Antibody variants against a RidA family protein

The target was a RidA family protein from Alphaproteobacteria: MATKKPTRQFIQLSEGELNYAMSRAVVQGDWCFVSGTMGYDYKKQELPESAAQQAMNTFTNIRQALDAAGFELGHTVRVQYTVSDRKYVKEVLPIIKAHFDKILPAATMVLAEMVDPKGKIEIEVTCFKGA

The starting antibody Fv, numbered sequentially along each chain, was: VH: EVQLVQSGAEVKKPGSSVKVSCKASGYTFNKHTISWVRQAPGQGLEWMGEIVPFFDTAYYAQKFQGRVTITADESTSTAYMELSSLRSEDTAVYYCARGNQEFIGFAYWGQGTLVTVSS VL: NFMLTQPHSVSESPGKTVTISCTRSSGSIKANAVQWYQQRPGSAPTTVIYRYEYRASGVPDRFSGSIDSSSNSASLTISGLKTEDEADYYCQSHESRSKPKVFGGGTKLTVL

Backbone model:
Amino acid sequence: MATKKPTRQFIQLSEGELNYAMSRAVVQGDWCFVSGTMGYDYKKQELPESAAQQAMNTFTNIRQALDAAGFELGHTVRVQYTVSDRKYVKEVLPIIKAHFDKILPAATMVLAEMVDPKGKIEIEVTCFKGA
Amino acid sequence: EVQLVQSGAEVKKPGSSVKVSCKASGYTFNKHTISWVRQAPGQGLEWMGEIVPFFDTAYYAQKFQGRVTITADESTSTAYMELSSLRSEDTAVYYCARGNQEFIGFAYWGQGTLVTVSS
Amino acid sequence: NFMLTQPHSVSESPGKTVTISCTRSSGSIKANAVQWYQQRPGSAPTTVIYRYEYRASGVPDRFSGSIDSSSNSASLTISGLKTEDEADYYCQSHESRSKPKVFGGGTKLTVL
């Protein structure tokens, strides 16, 4: 059986990605690297006020990027959370648990300001399909 | 409230050049890409190129590389497209169009500028 | 280097539903977002659908967008057709990893 050399695939859904030299996600072989993602609501064209809603939207946006890449959230092996203020941690943890409770990726959570001052949580995931 | 207002129609001879302007208002000019799209009579839409004013960087479709120059003047919030060595097949309506952060395409369109190339 | 293929024309009666397809010749339809534009005769295009499925401001909810990964295509669906929907419709995507935007050939919708 012939095998093909895996090529690097690039997911680009928003103008800012190209303008700032990045991709929404990059696929290399069995790996998918999803850029830092915030909870922008593309239907309403806004970033919602509550951290909980931002977190829910962030997972929606991550799932969209993974689907475009041929991956799913269950392939996540590594995740980083950036939360803008300690007071939001309790608010977002139930949402994180709802998405990752059966997946259990290696994780880091840090407190830091986001470039968008309305951003309360930003999430990046690394996925692997391999056995 | 976002508006893109283009310069008026032009009649040109083969071999000459045309420069079309696109004055933007209603937003911070250098925050968004301005593209140029043309449409020959009875034909579809064709992307020519764009400028990212924040980086003062222009990108061109391969077909137009060497003949088109796209520039921006932030002080007047105006983008320009200059097409040189005009031919009769360059007769078209030329649109400027503004990008948007949510997608890779065009949110707002200018009214169009008819450029007629005839001897 | 890819093409977006649309039917040249479609027609349907008022009140009915029409679907306009947009098939990408190479690269995944999912990897590079698809937009839809409406152009009435003598007018500039206007944006109808962005990022596959979201309606631009002021666009009625009878307009919808979708994708089908198995056929590598996007679709614009217009339900409850009205005579004012008669226009040319273009899909658009972009080159992988680059700036060039690519339009489909356009579809003339006639409402009879």
């Amino acid at each position: 059986m012939a095998t093909k050399k895996p090529t690097r695939q690039f997911i680009q859904l928003s103008e800012g990605e190209l303008n700032y030299a990045m991709s929404r996600a990059v696929v290399q072989g069995d790996w998918c690297f999803v850029s830092g993602t915030m909870g922008y609501d593309y239907k309403k064209q806004e970033l919602p006020e509550s951290a909980a809603q931002q977190a829910m939207n962030t997972f929606t946006n991550i799932r969209q990027a993974l689907d475009a890449a041929g991956f799913e959230l269950g392939h996540t092996v590594r995740v980083q959370y950036t939360v803008s203020d300690r007071k939001y941690v309790k608010e977002v943890l139930p949402i994180i648990k709802a998405h990752f409770d059966k997946i259990l990726p290696a994780a880091t959570m840090v407190l830091a300001e986001m470039v968008d001052p309305k951003g309360k949580i930003e999430i990046e995931v690394t996925c692997f399909k391999g056995a | 409230e976002v508006q893109l207002v283009q310069s008026g129609a032009e009649v040109k001879k083969p071999g000459s050049s045309v420069k079309v302007s696109c004055k933007a208002s209603g937003y911070t000019f250098n925050k968004h890409t301005i593209s140029w799209v043309r449409q020959a009579p009875g034909q579809g839409l064709e992307w020519m190129g764009e400028i990212v004013p924040f980086f003062d960087t222009a990108y061109y479709a391969q077909k137009f590389q060497g003949r088109v120059t796209i520039t921006a003047d932030e002080s007047t919030s105006t983008a320009y497209m200059e097409l040189s060595s005009l031919r009769s097949e360059d007769t078209a309506v030329y649109y400027c169009a503004r990008g948007n952060q949510e997608f890779i395409g065009f949110a707002y369109w200018g009214q169009g500028t008819l450029v007629t190339v005839s001897s | 280097n890819f093409m977006l293929t649309q039917p040249h024309s479609v027609s349907e009666s008022p009140g009915k539903t029409v679907t306009i397809s947009c098939t990408r010749s190479s690269g995944s339809i999912k990897a590079n977002a698809v937009q839809w534009y409406q152009q009435r005769p003598g007018s500039a295009p206007t944006t109808v659908i962005y990022r596959y499925e979201y309606r631009a401001s002021g666009v009625p909810d009878r307009f919808s967008g979708s994708i089908d990964s198995s056929s590598n295509s996007a679709s614009l669906t217009i339900s409850g057709l009205k005579t004012e929907d008669e226009a040319d419709y273009y899909c658009q995507s972009h080159e992988s990893r680059s700036k060039p935007k690519v339009f489909g050939g356009g579809t003339k919708l006639t409402v009879l």

All structures and binding changes here were predicted by computation, not observed in an experiment.

The first variant, light-chain Y54R/H94D, lost predicted affinity relative to the start. Light-chain Tyr54 had rested against target Tyr42 and Lys43, whereas arginine only grazed Gln64, and aspartate gave up the histidine's contact with target Gln12. The whole pose shifted too, so the cost could not be assigned to either substitution. The start remained the running best.

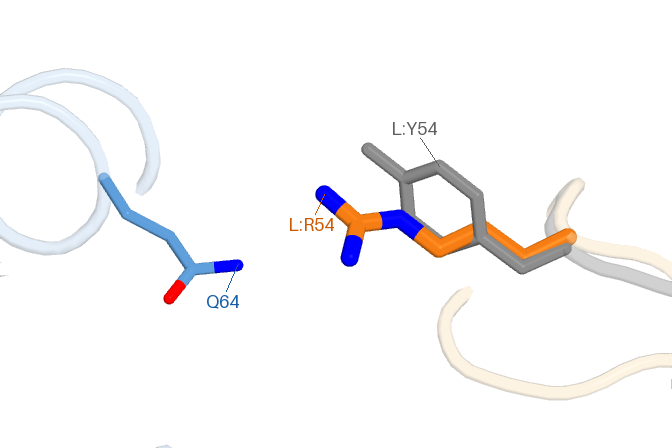
Light-chain Y54R near target Gln64, with the old binder laid onto the new pose, the old side chain in gray, the new in orange and target residues in blue. Here and below, any dashes link polar atoms that lie close in one sampled model; the discussion ignores those that don't recur across predictions.

Heavy-chain I104L with light-chain Y54Q appeared to compromise modelled binding. Ile104, in the third heavy-chain binding loop, had touched target Gln12, Leu13, Ser14 and Leu18; leucine met Leu13, Ser14 and Glu15. The glutamine kept target Tyr42 but lost Lys43, perhaps because a flexible amide covered that loop less well than a ring.

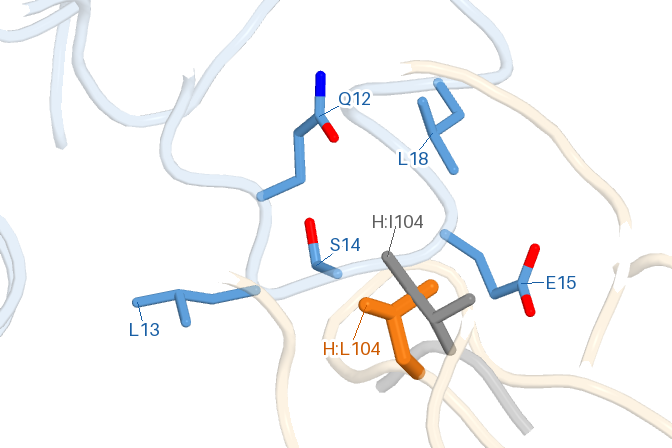
Heavy-chain I104L with target Gln12, Leu13, Ser14, Glu15 and Leu18.

With heavy-chain I104R and light-chain Y54W installed, the antibody was predicted to be a far inferior binder. Tryptophan preserved the tyrosine's contacts, but arginine reached only target Ser14 and Glu15, and the backbone hydrogen bonds from heavy-chain Asn100 and Phe103 to Glu15 disappeared. A long, charged side chain may have fitted poorly beside hydrophobic Leu13, though the bulkier tryptophan could also have contributed.

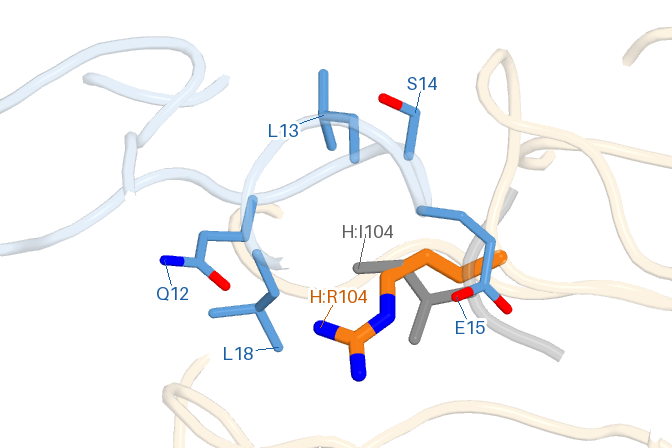
Heavy-chain I104R with target Gln12, Leu13, Ser14, Glu15 and Leu18.

The heavy-chain F55A/F103N variant roughly kept its predicted affinity and was not adopted. Alanine lost the ring's contact with target Asn19, and asparagine merely brushed Leu13 through Glu15, where Phe103 had made a backbone hydrogen bond. New light-chain bonds to target Gln12 and Glu15 may have compensated, or neither ring mattered much.

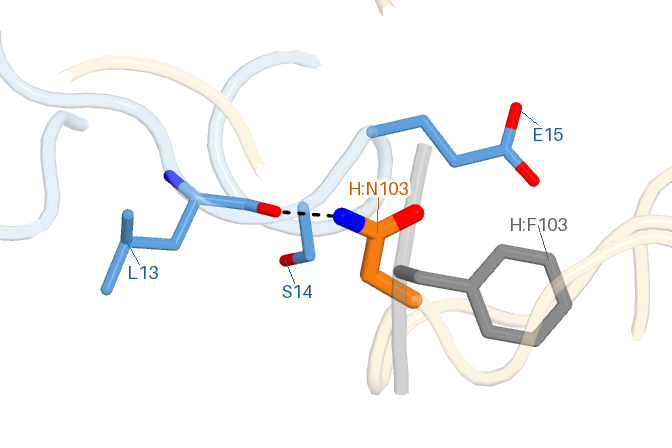
Heavy-chain F103N with target Leu13, Ser14 and Glu15.

In the calculations, heavy-chain F55H with light-chain Y54D appeared to compromise binding severely. Histidine scarcely reached target Asn19, and aspartate held Lys43 but let go of Tyr42. Heavy-chain contacts with target Glu15 and Tyr40 went as well. Since removing Phe55 had just been tolerated, exchanging the tyrosine for a small acid seemed the likelier cause.

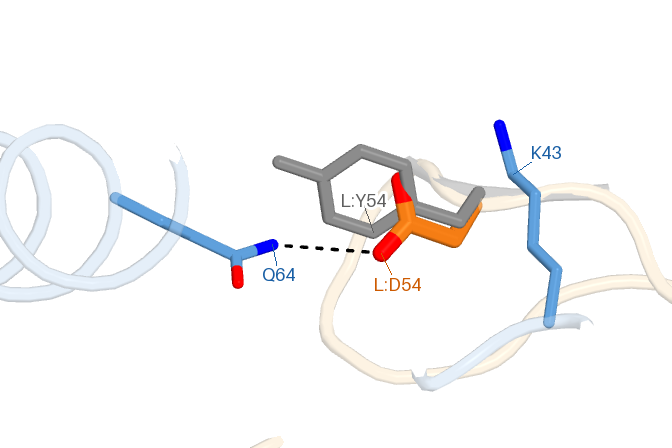
Light-chain Y54D near target Lys43 and Gln64, with the old binder laid onto the new pose.

With light-chain S28N/A56E in place, the antibody was predicted to be a superior binder. Neither original residue had made steady contact. Asparagine now hydrogen-bonded to the backbone of Ala68 in a target helix, while glutamate just reached Gln45. The longer amide plausibly added an anchor, although light-chain Ser96 also gained a hold on target Phe10. Both substitutions were carried forward in the new running best.

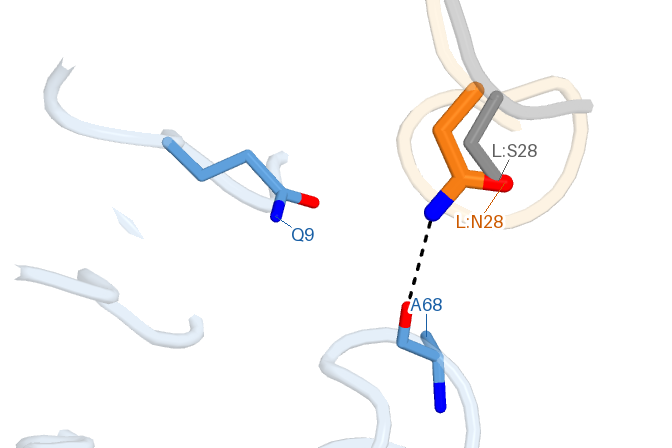
Light-chain S28N with target Gln9 and Ala68.

The variant combining heavy-chain I104W and light-chain N32L lost predicted affinity against that design. Tryptophan lay along target Leu13 through Glu15 and bonded to the Leu13 backbone, while leucine replaced a hydrogen bond to the Gln12 backbone with simple contact. Heavy-chain Glu102 also lost its bond to target Tyr40. The large ring may have disturbed its loop, or the missing amide may have mattered.

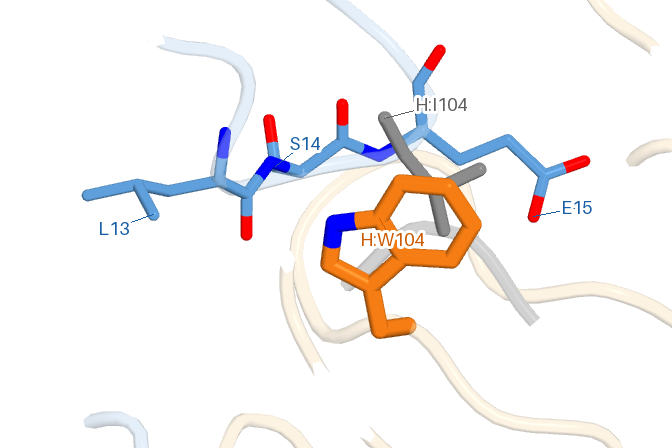
Heavy-chain I104W near target Leu13, Ser14 and Glu15, with the old binder laid onto the new pose.

Heavy-chain T33S/N100K appeared neutral in the model, leaving the running best unchanged. Serine, which shares threonine's hydroxyl, still hydrogen-bonded to target Glu15 but no longer to Asn19. Lysine kept the backbone bond to Glu15 and extended to target Gln45. Gains and losses seemed to balance.

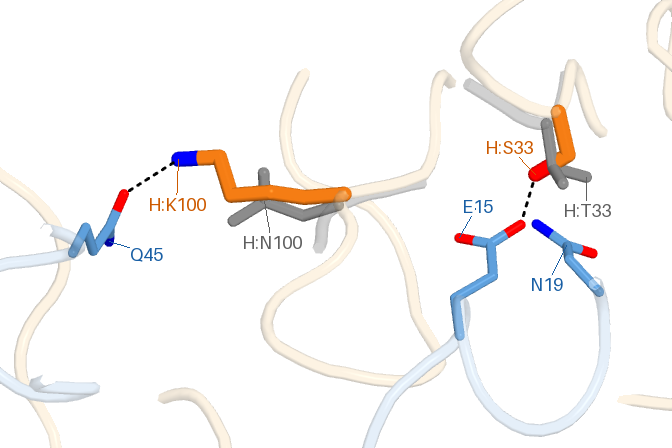
Heavy-chain T33S/N100K with target Glu15, Asn19 and Gln45.

With heavy-chain I104S and light-chain K30Y installed, the antibody was expected to be an inferior binder. Serine only skimmed target Leu13 and Ser14, where isoleucine had made broad contact. Tyrosine stayed against target Ala68 but could not reproduce the lysine's salt bridge to Asp67. Losing either the nonpolar surface or the charge pair could have accounted for the result.

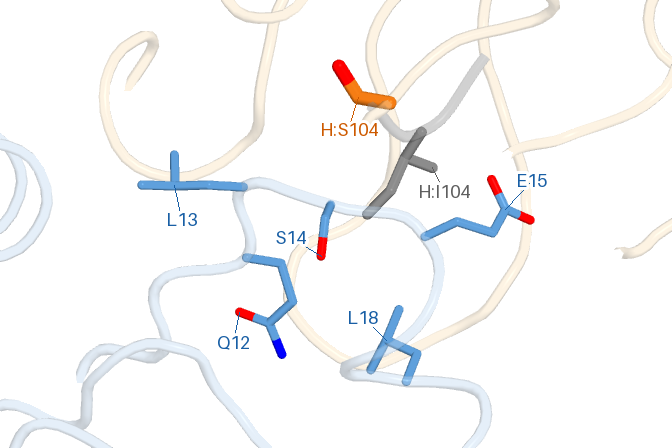
Heavy-chain I104S with target Gln12, Leu13, Ser14, Glu15 and Leu18.

The light-chain R51V/R97Y variant lost computed affinity. Arg51 had hydrogen-bonded to target Ser14 and the Leu13 backbone while lying against Leu13 and Tyr42; valine retained only Tyr42. Arg97 had engaged target Phe10 and Gln12, and tyrosine found no stable partner. Both arginines probably helped through their reach, with Arg51 also supplying hydrogen-bond donors that valine's side chain lacks.

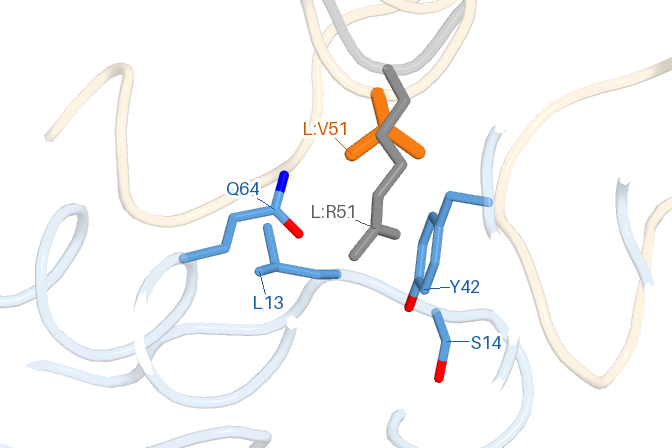
Light-chain R51V with target Leu13, Ser14, Tyr42 and Gln64.

Heavy-chain E102R with light-chain Y54H appeared to weaken predicted binding greatly. Glu102 had bonded to target Tyr40 and lain against Tyr40, Tyr42 and Gln45. Arginine instead met Tyr42 and Lys43, possibly bringing positive charges too close. Histidine kept none of Tyr54's contacts, so both chains seemed to loosen their grip on the same target loop.

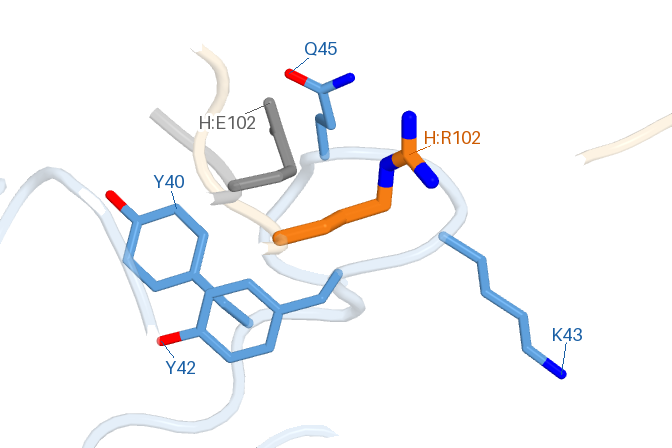
Heavy-chain E102R with target Tyr40, Tyr42, Lys43 and Gln45.

Carrying light-chain Y50K/R51Y, the antibody was modelled as an inferior binder. Lysine at framework position 50 kept the hydrogen bond to target Gln45 but lost the one to the Tyr42 backbone. Tyrosine at 51 still touched target Leu13 and Tyr42 and bonded to Arg24, but gave up the bonds to Leu13 and Ser14. Heavy-chain bonds to target Glu15 also vanished, and the new contacts apparently did not make up the difference.

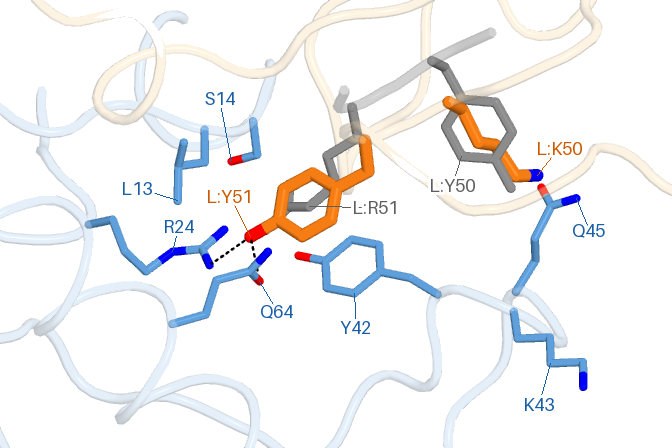
Light-chain Y50K/R51Y with target Leu13, Ser14, Arg24, Tyr42, Lys43, Gln45 and Gln64.

The heavy-chain T33S/Q101T variant kept about the same predicted affinity and was not retained. Serine again held target Glu15. Position 101 traded contact with target Tyr40 for backbone hydrogen bonds to Ser14, Glu15 and Gly16, while neighbouring Glu102 lost its bond to Tyr40. A firmer hold on one segment may have offset a looser hold on the other.

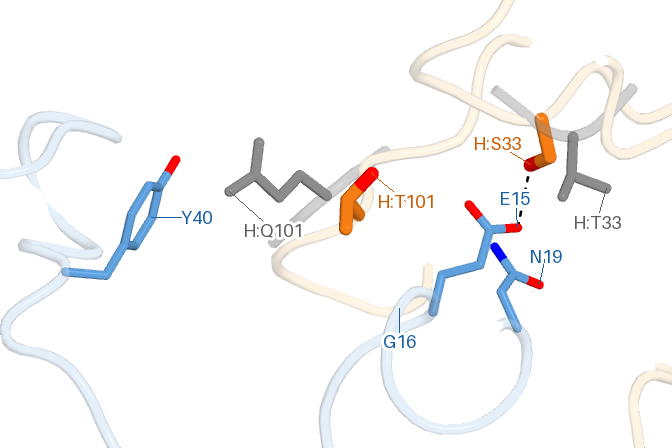
Heavy-chain T33S/Q101T with target Glu15, Gly16, Asn19 and Tyr40.

Heavy-chain Q101R with light-chain H94R appeared neutral for computed binding, so the running best stood. Arg101 stayed against target Tyr40 and added a salt bridge to Asp116. Arg94 settled on target Leu18, where histidine had only grazed Gln12. Heavy-chain Thr33, however, lost its bonds to target Glu15 and Asn19, perhaps cancelling those gains.

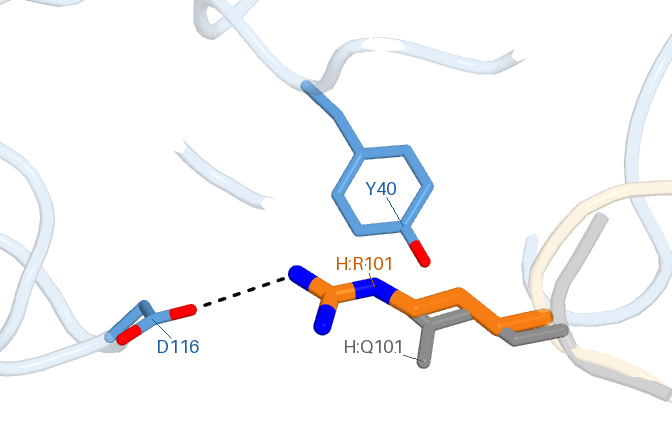
Heavy-chain Q101R with target Tyr40 and Asp116.

With heavy-chain E102F/I104P installed, the antibody was predicted to be a superior binder, and it became the running best. Phenylalanine gave up the hydrogen bond to target Tyr40 but kept contact with Tyr40, Tyr42 and Gln45, a surface likely to suit an aromatic ring. Proline retained only target Leu13 and Ser14, though it may have stiffened the binding loop. The contacts alone did not explain the gain, and neither substitution was tested separately.

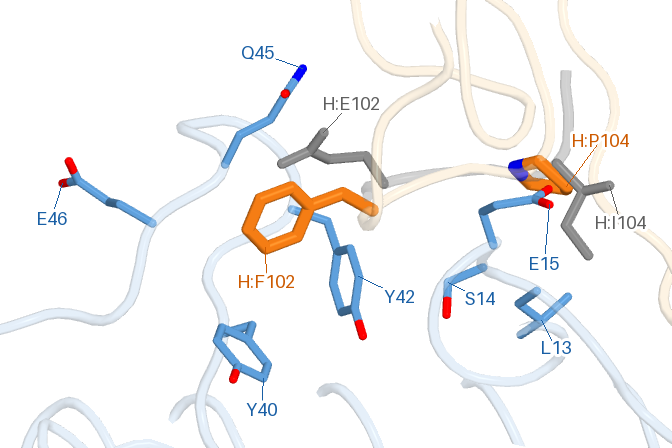
Heavy-chain E102F/I104P with target Leu13, Ser14, Glu15, Tyr40, Tyr42, Gln45 and Glu46.

The best design overall thus combined light-chain S28N/A56E with heavy-chain E102F/I104P. It was predicted to bind far better than the start, with a confidently modelled interface, and its sequence was: VH: EVQLVQSGAEVKKPGSSVKVSCKASGYTFNKHTISWVRQAPGQGLEWMGEIVPFFDTAYYAQKFQGRVTITADESTSTAYMELSSLRSEDTAVYYCARGNQFFPGFAYWGQGTLVTVSS VL: NFMLTQPHSVSESPGKTVTISCTRSSGNIKANAVQWYQQRPGSAPTTVIYRYEYRESGVPDRFSGSIDSSSNSASLTISGLKTEDEADYYCQSHESRSKPKVFGGGTKLTVL

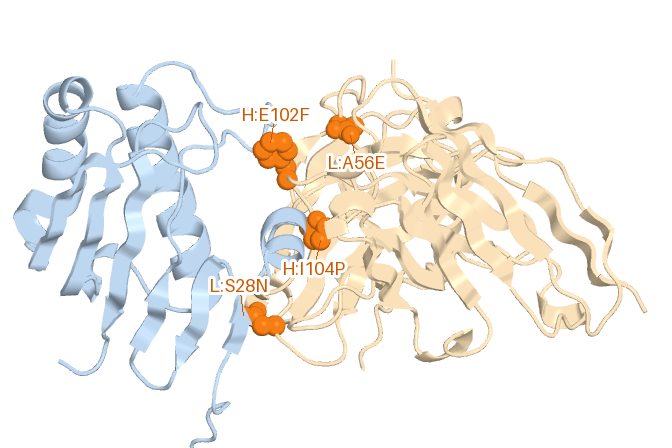
The final complex, with the target in pale blue, the binder in pale orange and side chains that differ from the start as orange spheres.

So what did this target want? At its loop from Tyr40 to Gln45, the predictions favored aromatic side chains: heavy-chain Phe102 and light-chain Tyr50 and Tyr54. At target Leu13 and Ser14, they favored a compact nonpolar residue at heavy-chain 104, with proline doing best alongside Phe102, and a long hydrogen-bond donor, light-chain Arg51. Around these, the preferred light chain placed Asn28 and Lys30 at target Ala68 and Asp67, Arg97 on Phe10, Glu56 at Gln45, and Lys99 and Lys101 against acidic Glu15. Heavy-chain positions 33, 55, 100, 101 and 103 each tolerated at least one change.

Because substitutions always came in pairs, the warnings remained inferences. The predictions disfavored every variant that replaced light-chain Tyr54 or Arg51, as well as those that removed light-chain Lys30, Tyr50 or Arg97, put arginine at heavy-chain 102, or put leucine, arginine, tryptophan or serine at heavy-chain 104.